# Mutating a minibinder against the bacterial ATP synthase epsilon chain

Target, the ATP synthase epsilon chain: MNLKIFLPSQVLMEEKVSKIVAEGAEGSFGLLPGHIDFTTALVPGLLAIFSTKGQKELLAIDEGVLVKRGPDVWISTRNAVRNTDLGRAKHLVEEQFKTLDEREKMARSATAKLEADIIRRFMELKKNV

Starting binder, 63 residues: DITYEDVLELIKELLYAKDGEEAIEAIMRAIAFALSNLTREQIKKIAVLVAKFIELYEEKEKQ

The predicted pose of the binder on its target:
């Protein structure tokens, strides 16, 4: 699998990996090259990646989106720290990433019409073969 | 700065793109750029929209 991780200001990494273990909105999940395509929201948590050379790297990763499509995996995240251990990663997630969640309680989606318009256009494209 | 609305407009624009892989990557880069301004709820909604976007492209490729 070709993994790319994007941060707001940079591309954090672009590597070939054999396995990914991440934490999504619905719980922890694993990705192998043969896994079906899917998209999920990520929550603050741990990301384990396994290189094709057999090395494991643990990252602390913040909220974001993960997409798997065929051999490609893209992650966009608010923040991430590479080459960490379990204790440091848990500390970073609990103390820094999760404390930034308070602004989400104030948020409202004012764009429901735009969201519905996008879905309507999906339906139009399916009709225009 | 890049807002939630900007990400949604990009997804809408890229519905007409011919290369689904390029479109997905462009959307993911825009999401990353906007993430400092997105709420968790908005991130979840974007994930749903991206999933539907990919579903559309896969259906078209089968036909």
């Amino acid at each position: 699998m070709n993994l790319k991780i994007f941060l707001p200001s940079q591309v954090l990494m672009e590597e070939k990996v054999s396995k990914i273990v991440a934490e999504g909105a619905e719980g922890s999940f694993g990705l192998l090259p043969g896994h079906i395509d899917f998209t999920t929201a990520l929550v603050p948590g741990l990301l384990a990646i396994f290189s094709t050379k057999g090395q494991k790297e643990l990252l602390a990763i913040d909220e974001g989106v993960l997409v798997k499509r065929g051999p490609d995996v893209w992650i966009s995240t608010r923040n991430a720290v590479r080459n960490t251990d379990l204790g440091r990663a848990k500390h970073l997630v609990e103390e820094q990433f999760k404390t930034l969640d308070e602004r989400e309680k104030m948020a409202r989606s004012a764009t429901a019409k735009l969201e519905a318009d996008i879905i309507r256009r999906f339906m139009e494209l399916k009709k225009n073969v | 700065d890049i807002t939630y609305e900007d990400v949604l407009e990009l997804i809408k624009e890229l519905l007409y793109a011919k290369d689904g892989e390029e479109a997905i990557e462009a959307i993911m880069r825009a999401i990353a750029f906007a993430l400092s301004n997105l709420t968790r709820e908005q991130i979840k909604k974007i994930a749903v929209l991206v999933a539907k976007f990919i579903e559309l492209y896969e259906e078209k490729e089968k036909q």

The binder has three helices. Helix 2 lies across the target's strands, around F6, W74 and S76, while helix 1 meets a helical stretch that includes target E115, I118 and F122. Helix 3 reaches both surfaces. All structures and binding effects are computed rather than measured.

Each round mutates the running best, initially the starting binder. Mutated residues always belong to the binder, and their contact partners to the target.

## Round 1: A32→F and Q42→E

A32, in helix 2, rests against target F6 and L7; Q42, in helix 3, has no stable partner. With both mutations, the binder is predicted to bind far more loosely, and they are discarded. No reliable bound structure emerges. Phenylalanine may be too large for the space alanine occupies, though Q42→E could also contribute.

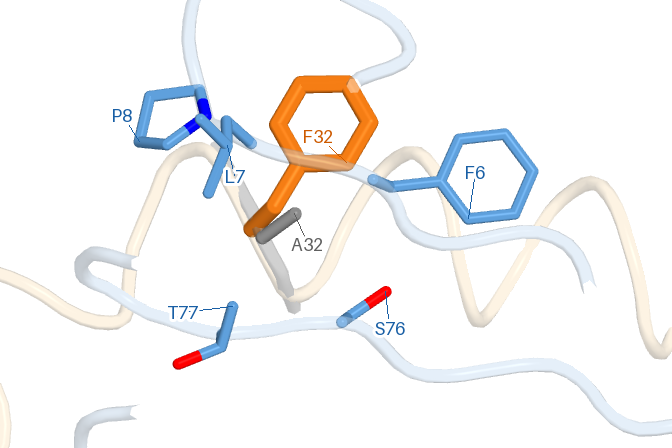
A32→F near target F6, L7 and S76, with the old side chain gray, the new one orange and target residues blue. Throughout, dashed lines are the polar contacts of just the one model drawn; only those that persist from model to model count as bonds in the text.

## Round 2: L15→M and L35→M

L15, in helix 1, touches target R121, F122 and L125, while L35, in helix 2, lies against G64, S76, T77 and R78. The modelled interaction gains strength, and this variant becomes the running best. Both methionines retain those partners, and M15 adds I118. A flexible, unbranched side chain may fit these surfaces more closely, but either mutation could be responsible.

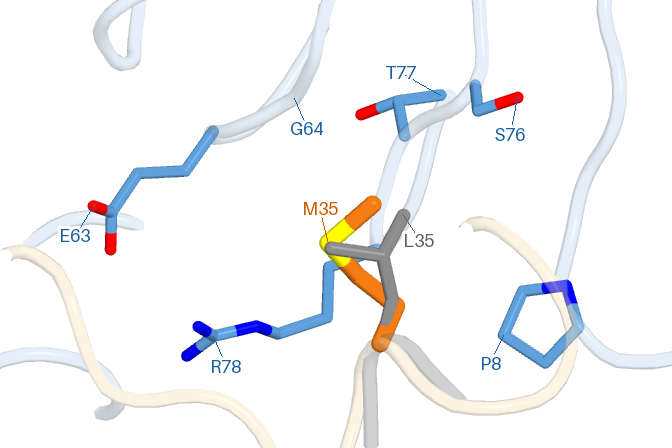
L35→M near target G64, S76, T77 and R78.

## Round 3: E21→V and V50→M

E21, in helix 2, touches target W74 and sits near the similarly charged D72. V50, in helix 3, meets T39. The pair is expected to improve binding and is carried forward. V21 keeps the W74 contact without the acidic charge, and M50 reaches the hydrophobic V67. Reduced repulsion and better nonpolar packing are both plausible causes.

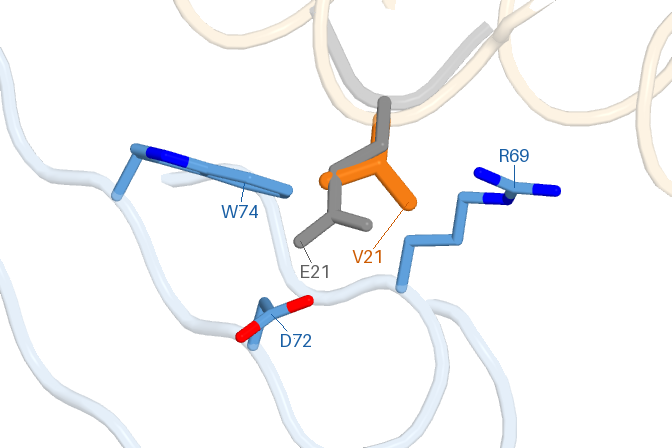
E21→V near target R69, D72 and W74.

## Round 4: M35→Y and E58→K

M35 lies along target G64 and S76 to R78, with a backbone hydrogen bond to R78. E58, in helix 3, faces the acidic D37. Taken together, the mutations appear in the prediction to disfavor binding strongly, and neither is kept. Y35 hydrogen-bonds to the backbone of E63 and G64, and K58 forms a salt bridge with D37. However, binder residues 35 and 38 both lose their backbone bonds to R78, suggesting that the rigid ring displaces the end of helix 2.

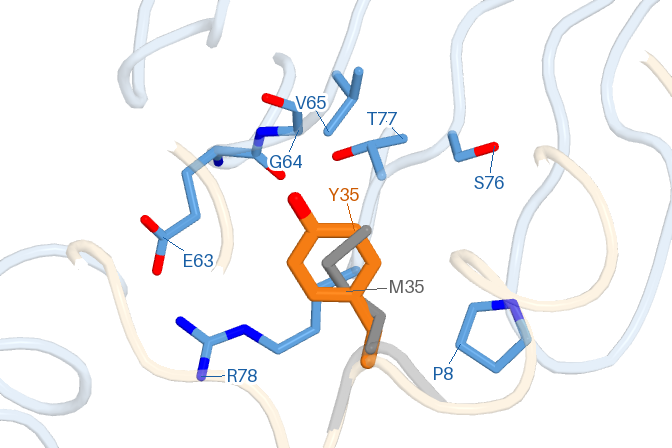
M35→Y near target E63, G64, T77 and R78.

## Round 5: Y16→D and K52→R

Y16, in helix 1, hydrogen-bonds to target R121 and touches L125; K52, in helix 3, leans on I119 and F122. Should both be replaced, recognition of the target is predicted to continue much as before, so the running best stands. D16 has no lasting contact, and R52 retains only F122. The lost contacts probably contribute little.

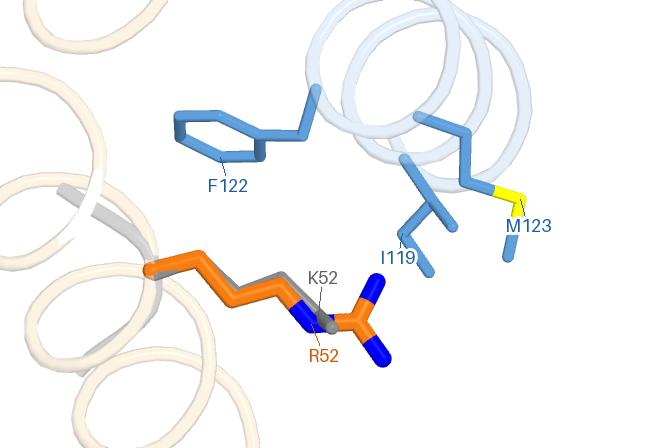
K52→R near target I119, F122 and M123.

## Round 6: I24→Y and T39→E

I24, in helix 2, sits against target R69 and W74. T39, in the loop after that helix, grazes E104 and K105. This variant is predicted to bind much more loosely and is set aside. Y24 extends to V67, which binder I54 no longer touches, while E39 meets E104 and hydrogen-bonds to the M106 backbone. Crowding by the ring, or an acid placed beside E104, may outweigh the new contacts.

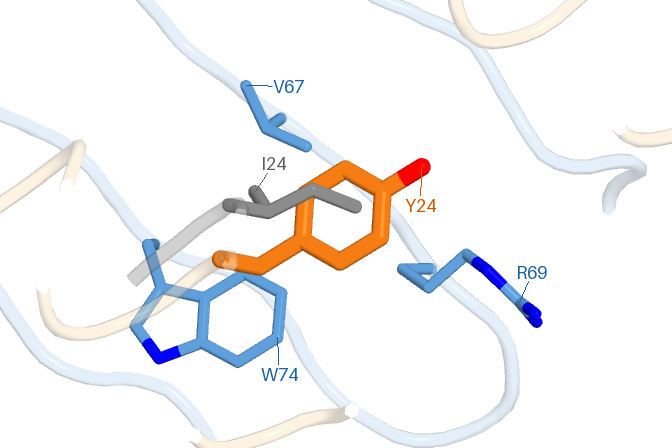
I24→Y near target V67, R69 and W74.

## Round 7: E9→M and A51→Y

E9, in helix 1, contacts target L114, and A51, in helix 3, contacts target T39. The computed interaction keeps roughly the strength of the running best, which is retained. M9 and Y51 have the same partners as their predecessors, so the added hydrophobic surface seemingly finds little more to cover.

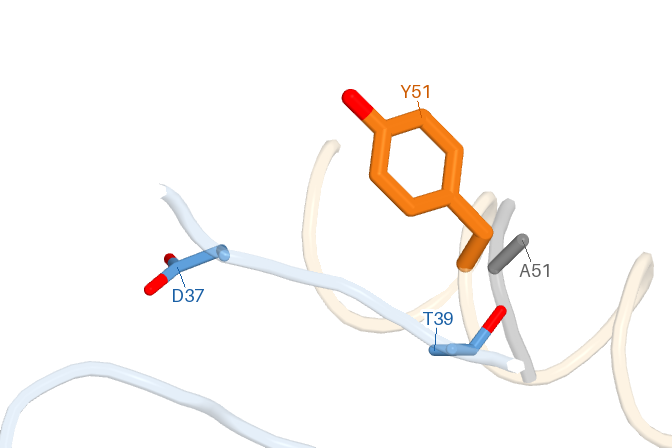
A51→Y near target D37 and T39.

## Round 8: K44→R, A51→G, K52→G and K62→R

All four positions are in helix 3. K44 brushes target A41, A51 touches T39, K52 meets I119 and F122, and K62 has no regular partner. The combination is expected to improve binding and becomes the running best.

R44 only skims A25 and A41, G51 hardly reaches T39, and G52 and R62 make no persistent contact, so these contacts do not explain the gain. Elsewhere, binder A47 gains target T40, M50 gains T39, and E58 pairs with R69. Helix 3 may have settled differently, but no single mutation can be credited.

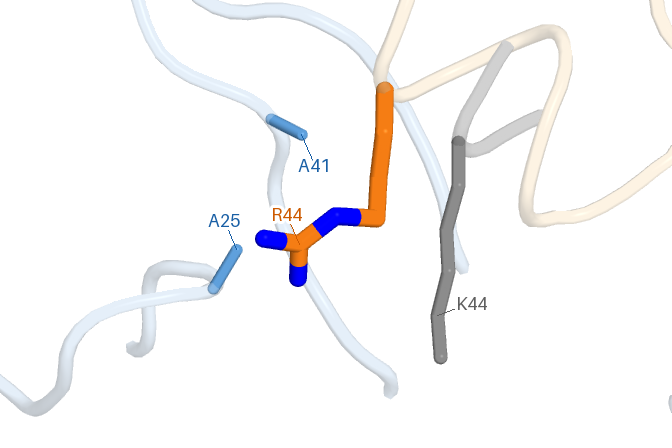
K44→R near target A25 and A41.

## Round 9: E25→D and A32→Y

E25, in helix 2, packs against target K4, F6 and W74, forming a salt bridge with K4 and a hydrogen bond with W74. A32 touches F6, L7 and S76. Together, the mutations appear strongly unfavorable for predicted binding and are dropped. The shorter D25 preserves both polar bonds but loses packing against K4 and F6. Y32 gains P8 and a hydrogen bond to the L7 backbone but leaves S76. As in round 1, an aromatic ring at position 32 may be too bulky.

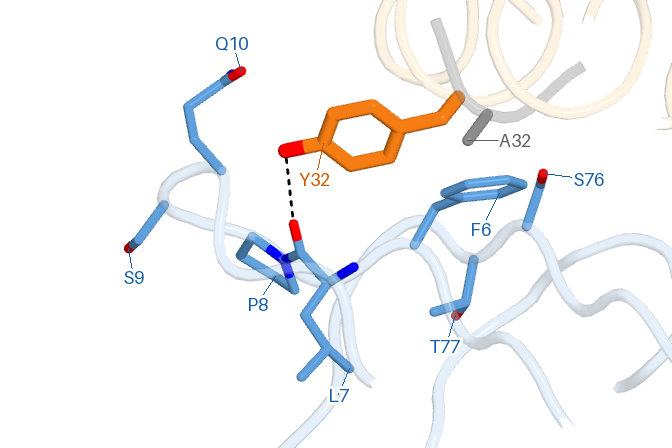
A32→Y near target F6, L7, P8 and S76.

## Round 10: I24→M and I43→V

I24 contacts target R69 and W74, and I43, in helix 3, covers E63 and G64. Should these mutations be made, recognition is predicted to deteriorate, so both isoleucines stay. M24 exchanges R69 for V67, V43 loses E63, and binder E25 loses its hold on W74. Both replacements are hydrophobic, which suggests that shape matters at one or both positions.

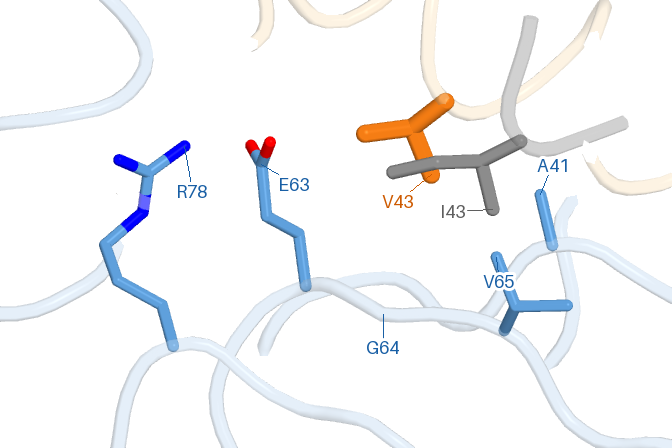
I43→V near target E63, G64 and V65.

## Round 11: I46→W and M50→D

In helix 3, I46 lightly touches target V65, and M50 packs against T39 and V67. The resulting binder is modelled to bind far more loosely and is not kept. It adopts a different pose, in which neither new residue has a stable partner. Burying a charge beside V67 would be costly, and the large tryptophan may also disturb the fit.

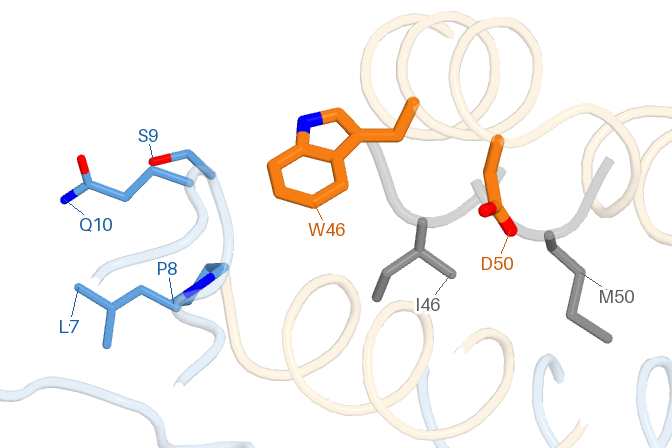
M50→D and I46→W with target L7, P8, S9 and Q10, the previous binder superimposed on the new pose.

## Round 12: D1→S and E5→K

D1, at the binder's N terminus, has no consistent partner, and E5, in helix 1, only grazes target L114 and I118. The predicted interaction is about as strong as that of the running best, which remains in place. S1 stays free and K5 touches T111. Tolerance of this charge reversal suggests that position 5 is peripheral.

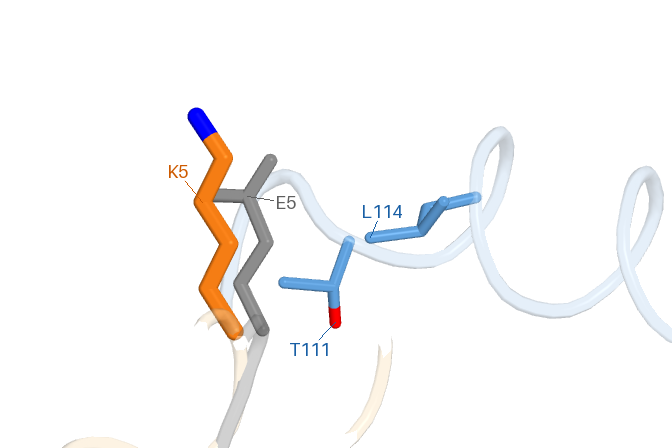
E5→K near target T111 and L114, the previous binder superimposed on the new pose.

## Round 13: R44→K and F53→R

R44 skims target A25 and A41, while F53, in helix 3, rests on F122. The pair is expected to weaken binding greatly and is rejected. K44 still brushes A41, but R53 scarcely reaches F122. Loss of aromatic packing is the likelier cause, since earlier running bests carried K44, although the two effects are not separated.

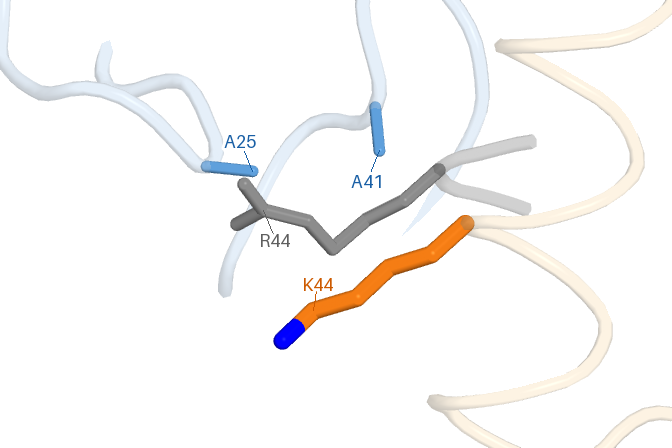
R44→K near target A25 and A41.

## Round 14: Y4→L, L8→I, E25→R and I43→L

In helix 1, Y4 touches target E115 and L8 touches I118. E25 bonds to K4 and W74, and I43 covers E63 and G64. As a group, the mutations appear to disfavor binding in the model, and none is retained. The pose shifts, L4 and I8 lose their partners, and L43 keeps only E63. R25 finds a salt bridge with E14 but abandons W74 and places a positive charge beside K4. Any of these losses could contribute.

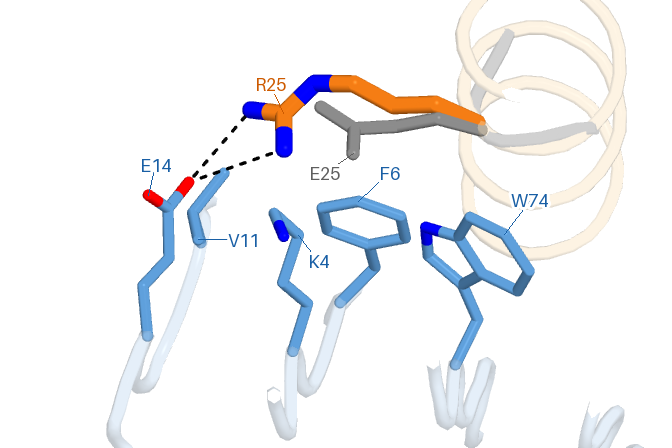
E25→R near target K4, F6, E14 and W74, the previous binder superimposed on the new pose.

## Round 15: E5→I, E25→F, M28→Y and F53→Y

E5 grazes the target helix, E25 bonds to K4 and W74, and F53 meets F122. M28, in helix 2, nestles among target F6, V65, V67, W74, I75 and S76, with a backbone hydrogen bond to S76. With all four replaced, recognition is predicted to deteriorate sharply, and the running best is unchanged. The complex cannot be modelled with confidence. Rings at positions 25 and 28 might overfill the center of the interface, but no contacts are available to check this.

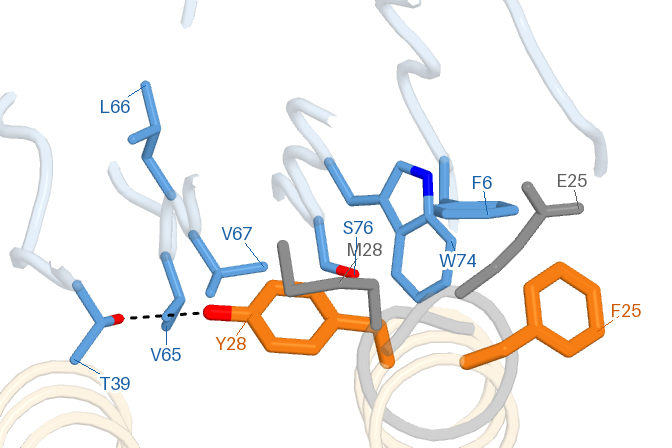
M28→Y and E25→F near target F6, V65, V67, W74 and S76.

## Round 16: I54→V and E58→D

In helix 3, I54 touches target V67, and E58 forms a salt bridge with R69. This variant is predicted to bind about as before and is not adopted. V54 trades V67 for D37 and R69, while D58 keeps the salt bridge despite lying near the acidic D37. This edge seems to tolerate shorter side chains of similar chemistry.

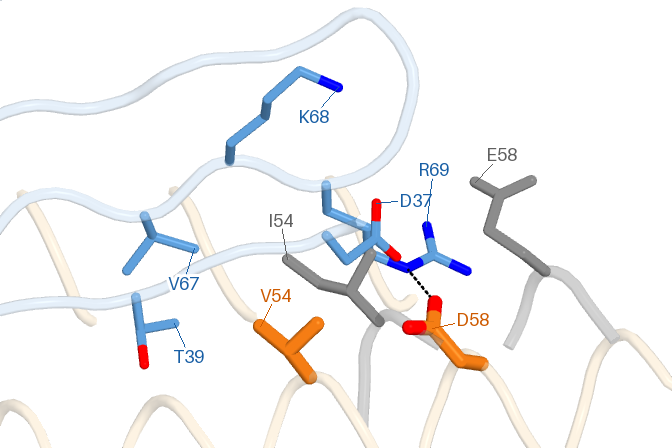
I54→V and E58→D near target D37, V67 and R69.

## The final design and the target's preferences

The overall best is the round 8 design: DITYEDVLELIKELMYAKDGVEAIEAIMRAIAFAMSNLTREQIRKIAVLMGGFIELYEEKERQ

It carries L15→M, E21→V, L35→M, K44→R, V50→M, A51→G, K52→G and K62→R. Its interface is modelled with confidence, and its predicted binding is far better than that of the starting binder.

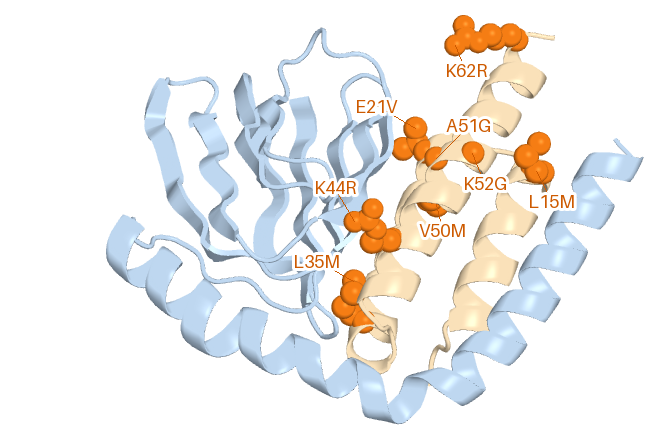
The final complex, with the target pale blue, the binder pale orange and side chains that differ from the start as orange spheres.

Because mutations were tested in groups, preferences at single positions are inferences. The predictions favor a close, largely hydrophobic fit to the target's strands. Binder M28 occupies the center, with a small alanine at 32 against target F6 and L7, isoleucines at 24 and 43, and flexible methionines at 35 and 50. Binder F53 supplies aromatic packing against target F122.

Around this core, the predictions favor glutamate at binder position 25 for target K4 and W74, an uncharged residue at 21 near D72, and an acid at 58 for R69. The final model also retains salt bridges from binder R40 to target E63 and D101, and from binder K45 to target E115, though neither residue was varied.

Binder positions 1, 5, 9, 16, 51 and 52 appear permissive. The changes to avoid, each seen in variants with weaker predicted binding, are aromatic rings at 24, 25, 28, 32, 35 or 46, charges at 50 or 53, and a positive residue facing target K4.